# Side-chain swaps in a nanobody against a fungal ACB domain-containing protein

The target is an ACB domain-containing protein from Pleosporomycetidae.

Target sequence: MAPRTTSPAFEKAYKKATYLQNASNDDMLDLYAYAVIAKAEKDLATTPKPGMFDLAGKAKRSKWEKYVNEGVTPADAEKAYVAKVDELVSKHGLKDTVPAELK

Starting nanobody, numbered sequentially along the chain: DVQLVESGGGLVQPGGSLRLSCAASGRTVSDYAMGWFRQAPGKAREFVVAIFSNGNTFDAVSLEGRFTISRDNAKNTVYLQINSLRPEDTAVYYCASSAEPDDIYAITEEDYAYWGQGTLVTVSS

The predicted pose of the binder on its target:
């Protein structure tokens, strides 16, 4: 499957996320799942399930499955990613080292 | 060449506390995900906690907040504070560093390229 081209808004948010001052485990899992769906570089059917004792891998896959089962499209995932980053920026701010063009 | 050296392991009583250190060379710890994993005898290595370049952390929920990661950028060192130690915490603890800089999703073993040799924590009954 050919890689999907993501929007400039998503790409900006993706970089901005590396400057977030705070995010809960659940928020980070949401961002992960949205990014996987948005990029569409892999799908659930062909991605090996994590091992029985890989609890962190199970958490990642569970969140990804949740949104796929809810019918989230790659375009929807881009918008959700951007919105979640904006929410976290509003709640927690960005590191002082953030480049001006990303604010 | 990236090197990670763990220290601070040892024998502790149940209910006690221990702080592990991970001194890094060959990369700046604040630019990468830095994580702690552990491997109990006869078990697969499991994720404990990570700190990312943005300072956010992700901890294994099953550990009930007893494990806290911190970072001292001036010393290029990461720490693992382990509180309320239990016999089931007996394991070799590994420090690890992500393959890519700014990886804020590195919570599984395949996300990590560099590993220390491990330090043994034994919780005696």
């Amino acid at each position: 499957m050919a890689p999907r081209t993501t929007s400039p808004a998503f790409e900006k948010a993706y970089k901005k996320a590396t400057y977030l001052q705070n995010a809960s485990n659940d928020d980070m899992l949401d961002l992960y799942a949205y990014a996987v769906i948005a990029k569409a570089e892999k799908d659930l059917a062909t991605t090996p399930k994590p091992g029985m004792f890989d609890l962190a891998g199970k958490a990642k896959r569970s969140k990804w499955e949740k949104y796929v089962n809810e019918g989230v499209t790659p375009a929807d995932a881009e918008k959700a990613y951007v919105a979640k980053v904006d929410e976290l920026v509003s709640k927690h701010g960005l590191k002082d080292t953030v480049p001006a063009e990303l604010k | 060449d990236v090197q990670l050296v763990e220290s601070g392991g040892g024998l502790v009583q149940p209910g006690g506390s221990l702080r592990l250190s991970c001194a890094a060379s060959g990369r700046t710890v604040s630019d990468y995900a830095m994580g702690w994993f552990r491997q109990a005898p006869g078990k697969a290595r499991e994720f404990v906690v990570a700190i990312f370049s943005n300072g956010n952390t992700f901890d294994a929920v099953s550990l009930e907040g007893r494990f806290t990661i911190s970072r001292d950028n001036a010393k290029n060192t990461v720490y693992l504070q382990i509180n309320s130690l239990r016999p089931e915490d007996t394991a070799v603890y590994y420090c690890a560093s992500s393959a890519e800089p700014d990886d804020i999703y590195a919570i599984t073993e395949e996300d990590y390229a560099y590993w220390g040799q491990g330090t043994l924590v034994t919780v005696s009954s």

All structures and outcomes here are computed predictions, and real binding may differ.

## 1. F58H

The starting design is the first reference. In its CDR2, Phe58 rests against the target's helical Asn25, Met28 and Leu29. Histidine here brings a large predicted loss, and the complex can no longer be modelled with confidence. A smaller, more polar ring probably suits the greasy methionine and leucine poorly.

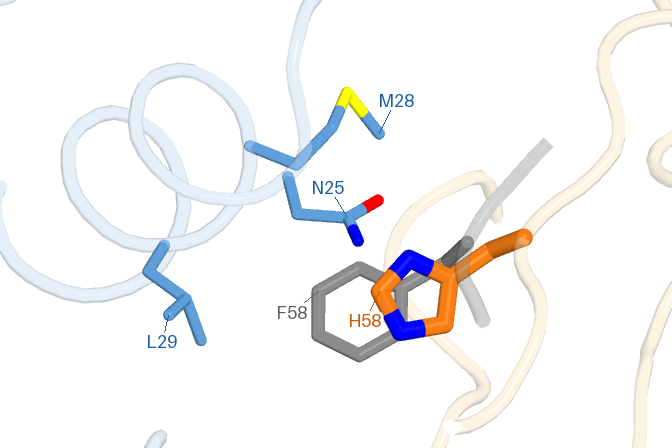
F58H beside target Asn25, Met28 and Leu29, with the old side chain gray, the new one orange and target residues blue. Dashes in these pictures mark polar contacts in a single prediction; some don't hold up in repeat predictions, and the text doesn't count them.

## 2. Y105I

Tyr105 in CDR3 lies against target Tyr14, Leu31 and Tyr32, and hydrogen-bonds to Tyr81 and, through its backbone, to Lys60. Isoleucine is predicted to weaken binding. No reliable pose emerges, but a short, branched chain presumably cannot replace a flat ring among these aromatics.

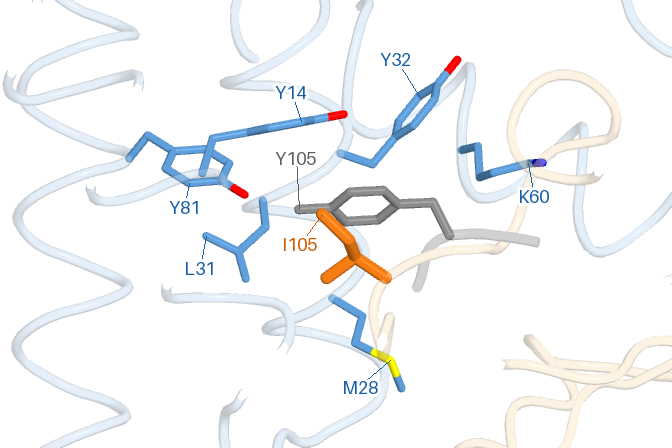
Y105I with target Tyr14, Leu31, Tyr32, Lys60 and Tyr81.

## 3. Y105F

This swap removes only the hydroxyl that links Tyr105 to target Tyr81. The predicted effect is positive, and the variant becomes the reference. Phe105 keeps the packing on target Tyr14, Leu31 and Tyr32 and the backbone bond to Lys60. The ring appears to matter more than the hydroxyl, whose hydrogen bond may not repay the cost of burying it.

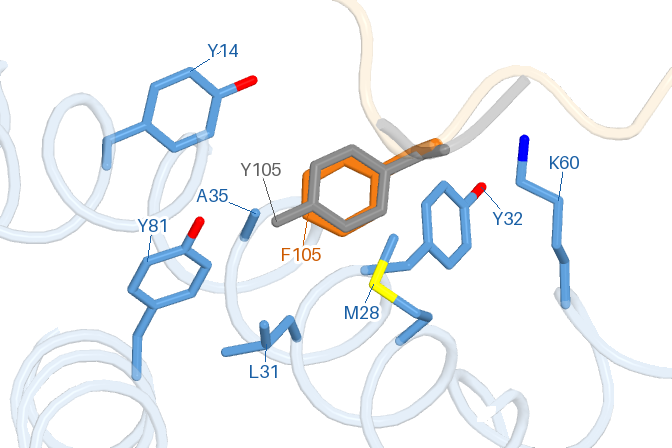
Y105F with target Tyr14, Leu31, Tyr32 and Tyr81.

## 4. E109A

Glu109 in CDR3 has no lasting contact with the target. With alanine, predicted binding is essentially unchanged, so the reference stays. Ala109 makes no steady contact either, as fits a position outside the interface.

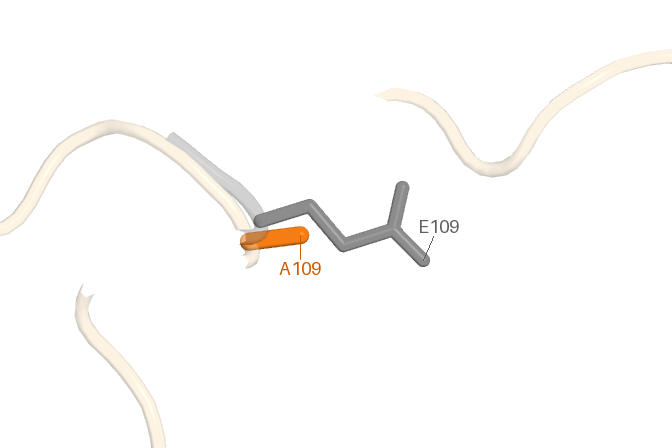
E109A, with no target residue near enough to draw.

## 5. D102N

Asp102 in CDR3 leans on target Thr18, and asparagine keeps its shape while removing its charge. The result is a large predicted loss, with no trustworthy pose. The Thr18 contact alone does not explain this. The carboxylate may support the loop's conformation.

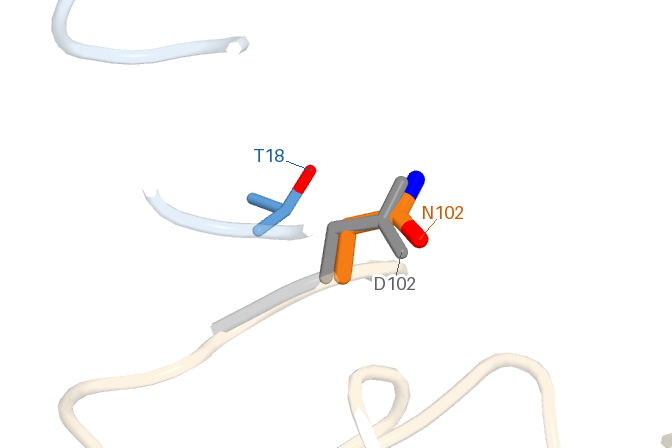
D102N near target Thr18, with the variant laid onto the earlier design's pose.

## 6. D102L/F105P

This variant replaces both Asp102, next to target Thr18, and Phe105, which sits against target Tyr14, Leu31 and Tyr32. The pair is predicted to weaken binding greatly, and the binder's placement becomes uncertain. Either swap could be responsible: leucine removes the carboxylate, while proline removes the aromatic ring and constrains the backbone.

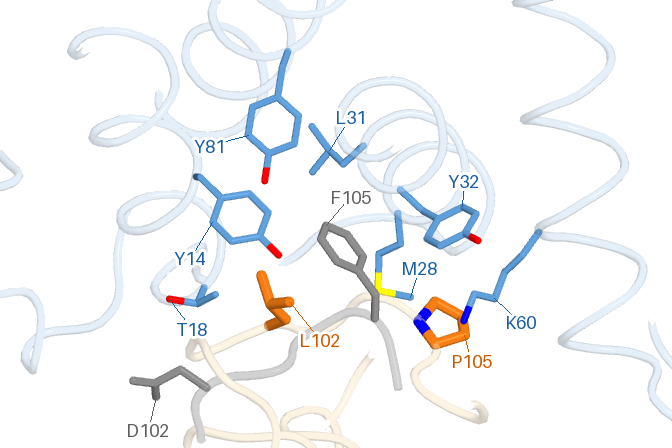
D102L/F105P with target Tyr14, Thr18, Leu31 and Tyr32.

## 7. D102G

Glycine strips away the Asp102 side chain that touches target Thr18. The predicted effect is strongly negative, again without a dependable pose. Since an amide and a bare backbone both fare badly, the aspartate itself seems important, perhaps for organizing CDR3.

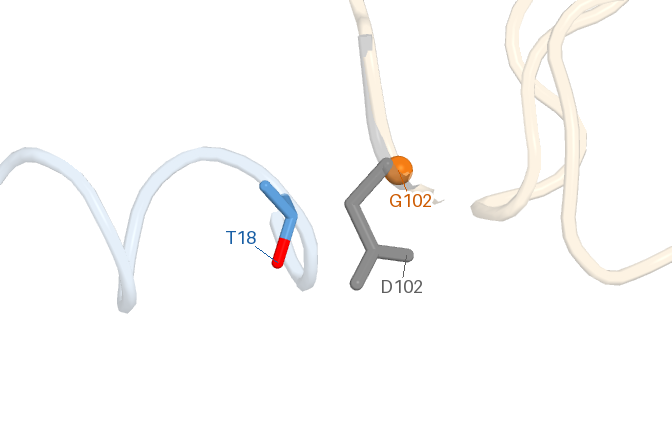
D102G near target Thr18.

## 8. N56I/P101E

Asn56 in CDR2 touches only Asn22 in a target loop, while Pro101 in CDR3 has no steady target contact. Together the swaps give a large predicted gain, and both carry forward into the new reference.

Ile56 spreads across target Leu20, Gln21, Asn22 and Ala23 and reaches Met28, whereas Glu101 stays out of steady contact. Broader hydrophobic packing is a plausible reason, but neither swap is tested alone, and replacing the proline could also affect CDR3.

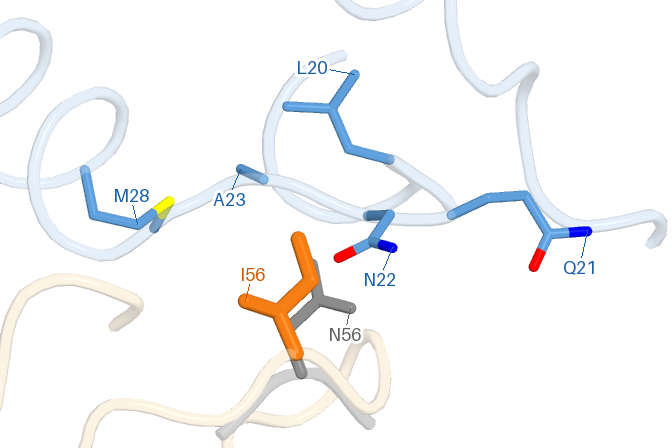
N56I with target Leu20, Gln21, Asn22, Ala23 and Met28.

## 9. N54W/I56H

Asn54 in CDR2 hydrogen-bonds to the backbone of target Ala17, nestles against Thr18 and Tyr19, and bonds to Lys95 through its own backbone. Ile56 covers the target loop from Leu20 to Ala23, plus Met28. Swapping both is predicted to weaken binding sharply.

Trp54 touches target Thr18, Leu20, Met28 and Lys95 but loses the hydrogen bonds. His56 contacts only target Ala23, bonding to its backbone. The bulkier rings likely disrupt a close fit, though their separate effects are unknown.

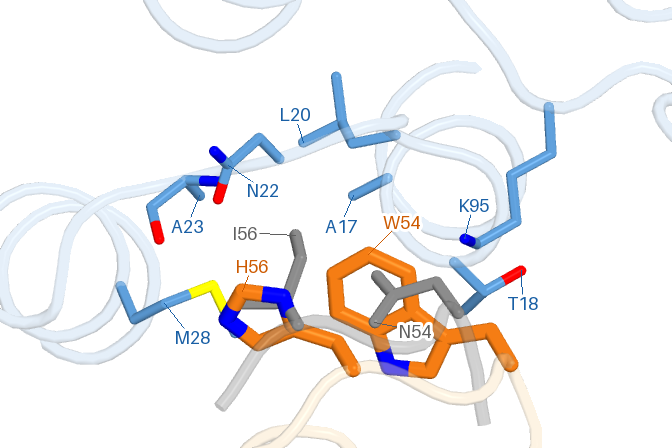
N54W/I56H with target Ala17, Thr18, Leu20, Ala23, Met28 and Lys95.

## 10. I104E/F105V

In the current reference, CDR3's Ile104 sits against target Ala17, Thr18 and Met28, and Phe105 against Leu31 and Tyr32. A large predicted loss follows the double swap.

Glu104 only grazes target Tyr14. Val105 keeps the backbone bond to target Lys60 but touches Met28 instead of Leu31 and Tyr32, and binder Asn54 loses its contact with target Tyr19. Adding a charge and shrinking the ring probably leave this hydrophobic surface poorly covered.

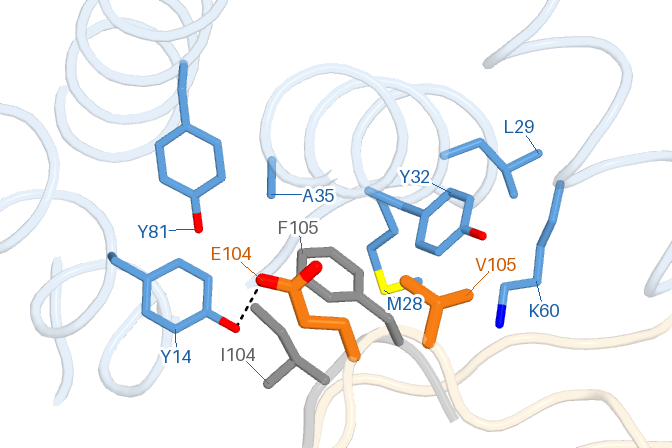
I104E/F105V with target Tyr14, Met28, Tyr32 and Lys60.

## 11. V29I/F105Y

Binder Val29 in CDR1 has no steady target contact, and Phe105, against target Leu31 and Tyr32, returns to tyrosine. The predicted effect is about neutral, and neither swap is kept.

Ile29 stays off the interface, while Tyr105 regains contact with target Tyr14 and the hydrogen bond to Tyr81. Phenylalanine's earlier advantage may therefore depend on the surrounding sequence, or be masked by V29I.

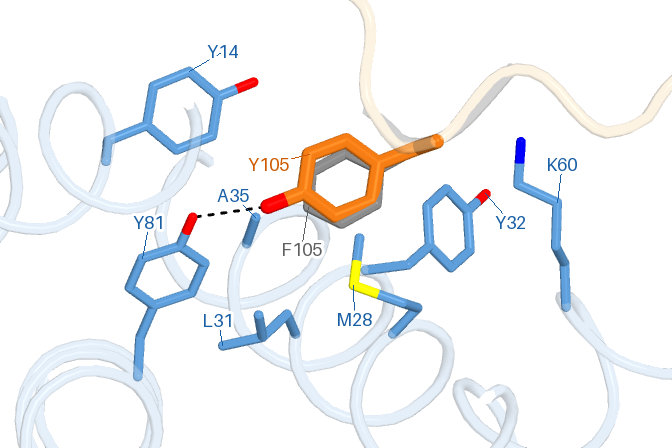
F105Y with target Tyr14, Leu31, Tyr32 and Tyr81.

## 12. I56L/I107N

Ile56 spans the target's Leu20 to Ala23 loop and Met28, and Ile107 in CDR3 lies against target Ala56 and Lys60. The predicted effect of this pair is heavily negative.

Leu56 reaches only target Asn22 and Ala23. Asn107 keeps its neighbors and adds a hydrogen bond to target Lys60. Elsewhere, binder Phe58 loses target Met28, binder Thr108 loses target Ala56, and binder Asp59 bonds to target Asn25 by its side chain instead of its backbone. The new polar contacts apparently cannot offset the lost packing, whichever swap causes it.

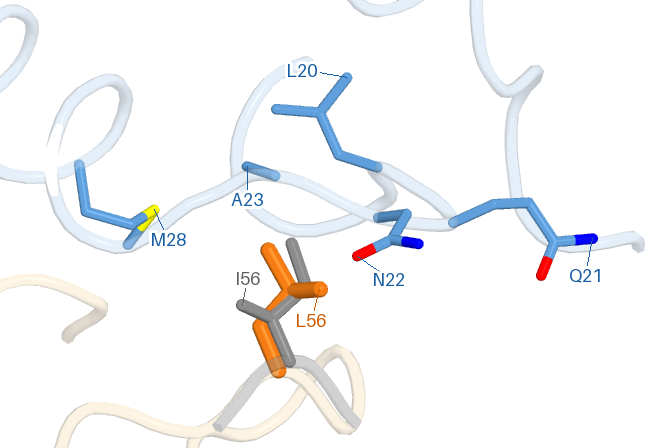
I56L with target Leu20, Gln21, Asn22, Ala23 and Met28.

## 13. D59N

Asp59 in CDR2 hydrogen-bonds through its backbone to target Asn25. Asparagine makes no appreciable difference to predicted binding and is not kept. The same bond persists, which likely explains why the charge is dispensable.

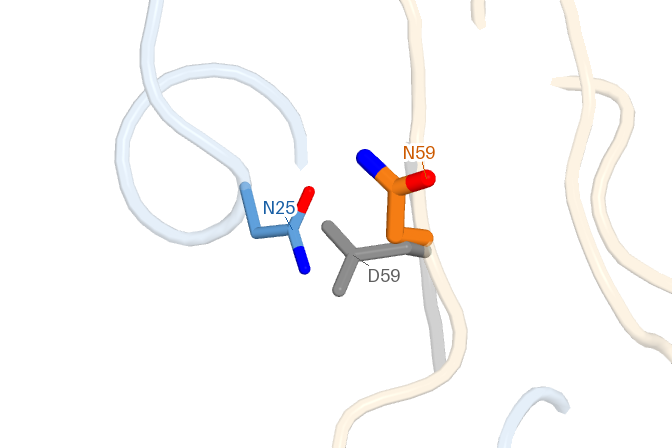
D59N with target Asn25.

## 14. F105W

Tryptophan enlarges the ring that Phe105 sets against target Leu31 and Tyr32. This is predicted to weaken binding substantially.

Trp105 keeps the old contacts, adds packing on target Tyr14 and Tyr81, and hydrogen-bonds to Tyr14. Binder Asp59 also gains a hydrogen bond to target Asn25. However, binder Asn54 loses target Tyr19, and binder Thr108 shifts from target Ala56 to Lys60. The larger ring may displace the rest of the interface, so extra contacts need not mean a better fit.

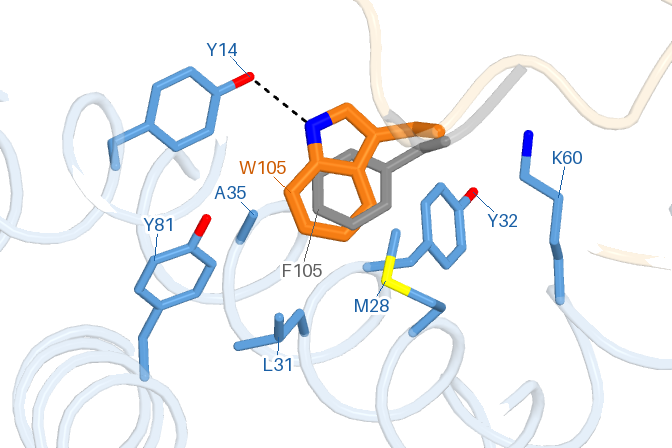
F105W with target Tyr14, Leu31, Tyr32 and Tyr81.

## 15. F52L/N54R

Phe52 in CDR2 rests on target Met28, and Asn54 bonds to target Ala17 and Lys95. The variant shows a large predicted loss and has no convincing pose. Leucine gives up an aromatic contact with methionine, and arginine brings a long, positive chain near target Lys95. Either could contribute.

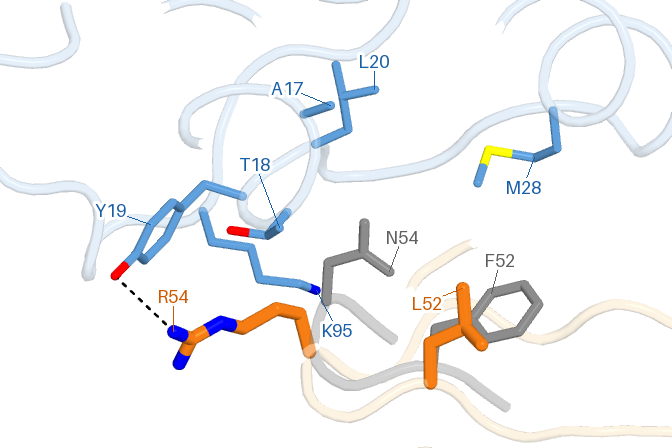
F52L/N54R with target Ala17, Thr18, Tyr19, Met28 and Lys95.

## 16. N54S/T108G

Both side chains shrink here: Asn54, which fits against target Ala17 to Tyr19 and Lys95, and CDR3's Thr108, which touches target Ala56. The predicted effect is strongly negative.

Ser54 merely brushes target Thr18, Leu20 and Lys95, and Gly108 hardly reaches Lys60. Binder Glu110 gains a salt bridge to target Lys60, but Phe105 loses its backbone bond to that lysine. Serine may be too short to replace the amide, and glycine may loosen CDR3.

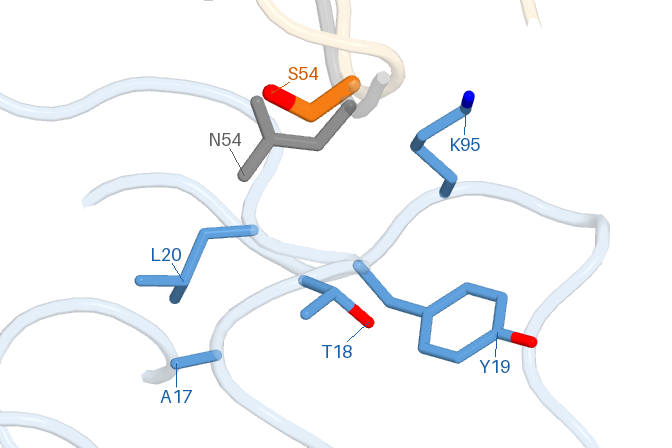
N54S with target Ala17, Thr18, Tyr19, Leu20 and Lys95.

## What the predictions favor

The best design is variant 8, carrying N56I/P101E/Y105F. It shows a large predicted gain over the start, and its interface is modelled with confidence.

Final sequence: DVQLVESGGGLVQPGGSLRLSCAASGRTVSDYAMGWFRQAPGKAREFVVAIFSNGITFDAVSLEGRFTISRDNAKNTVYLQINSLRPEDTAVYYCASSAEEDDIFAITEEDYAYWGQGTLVTVSS

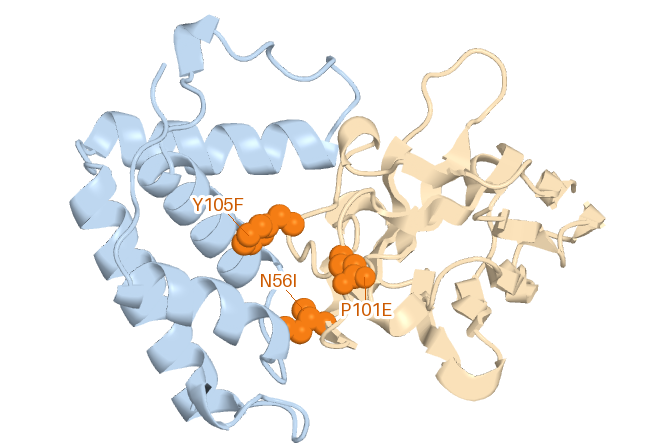
The final complex, with the target pale blue, the binder pale orange and side chains that differ from the start as orange spheres.

The predictions favor hydrophobic cover around target Met28, supplied by binder Phe52, Ile56, Phe58 and Ile104, with Ile56 also lining the target's Leu20 to Ala23 loop. Against target Leu31 and Tyr32, binder position 105 does best with a single aromatic ring, phenylalanine or possibly tyrosine. Binder Phe47, Ile107 and Thr108 gather around target Ala56.

Among the binder's polar residues, the predictions favor keeping Asp102 and the Asn54 amide that bonds to target Ala17. Binder Asp111 forms a salt bridge with target Lys60, though it is untested. Positions 59 and 109 tolerate the swaps tried.

The predictions argue against histidine at binder position 58, aliphatic residues or tryptophan at 105, and removing the carboxylate at 102. Resizing Asn54 or making the interface isoleucines polar also looks unfavorable, although that evidence comes only from paired swaps.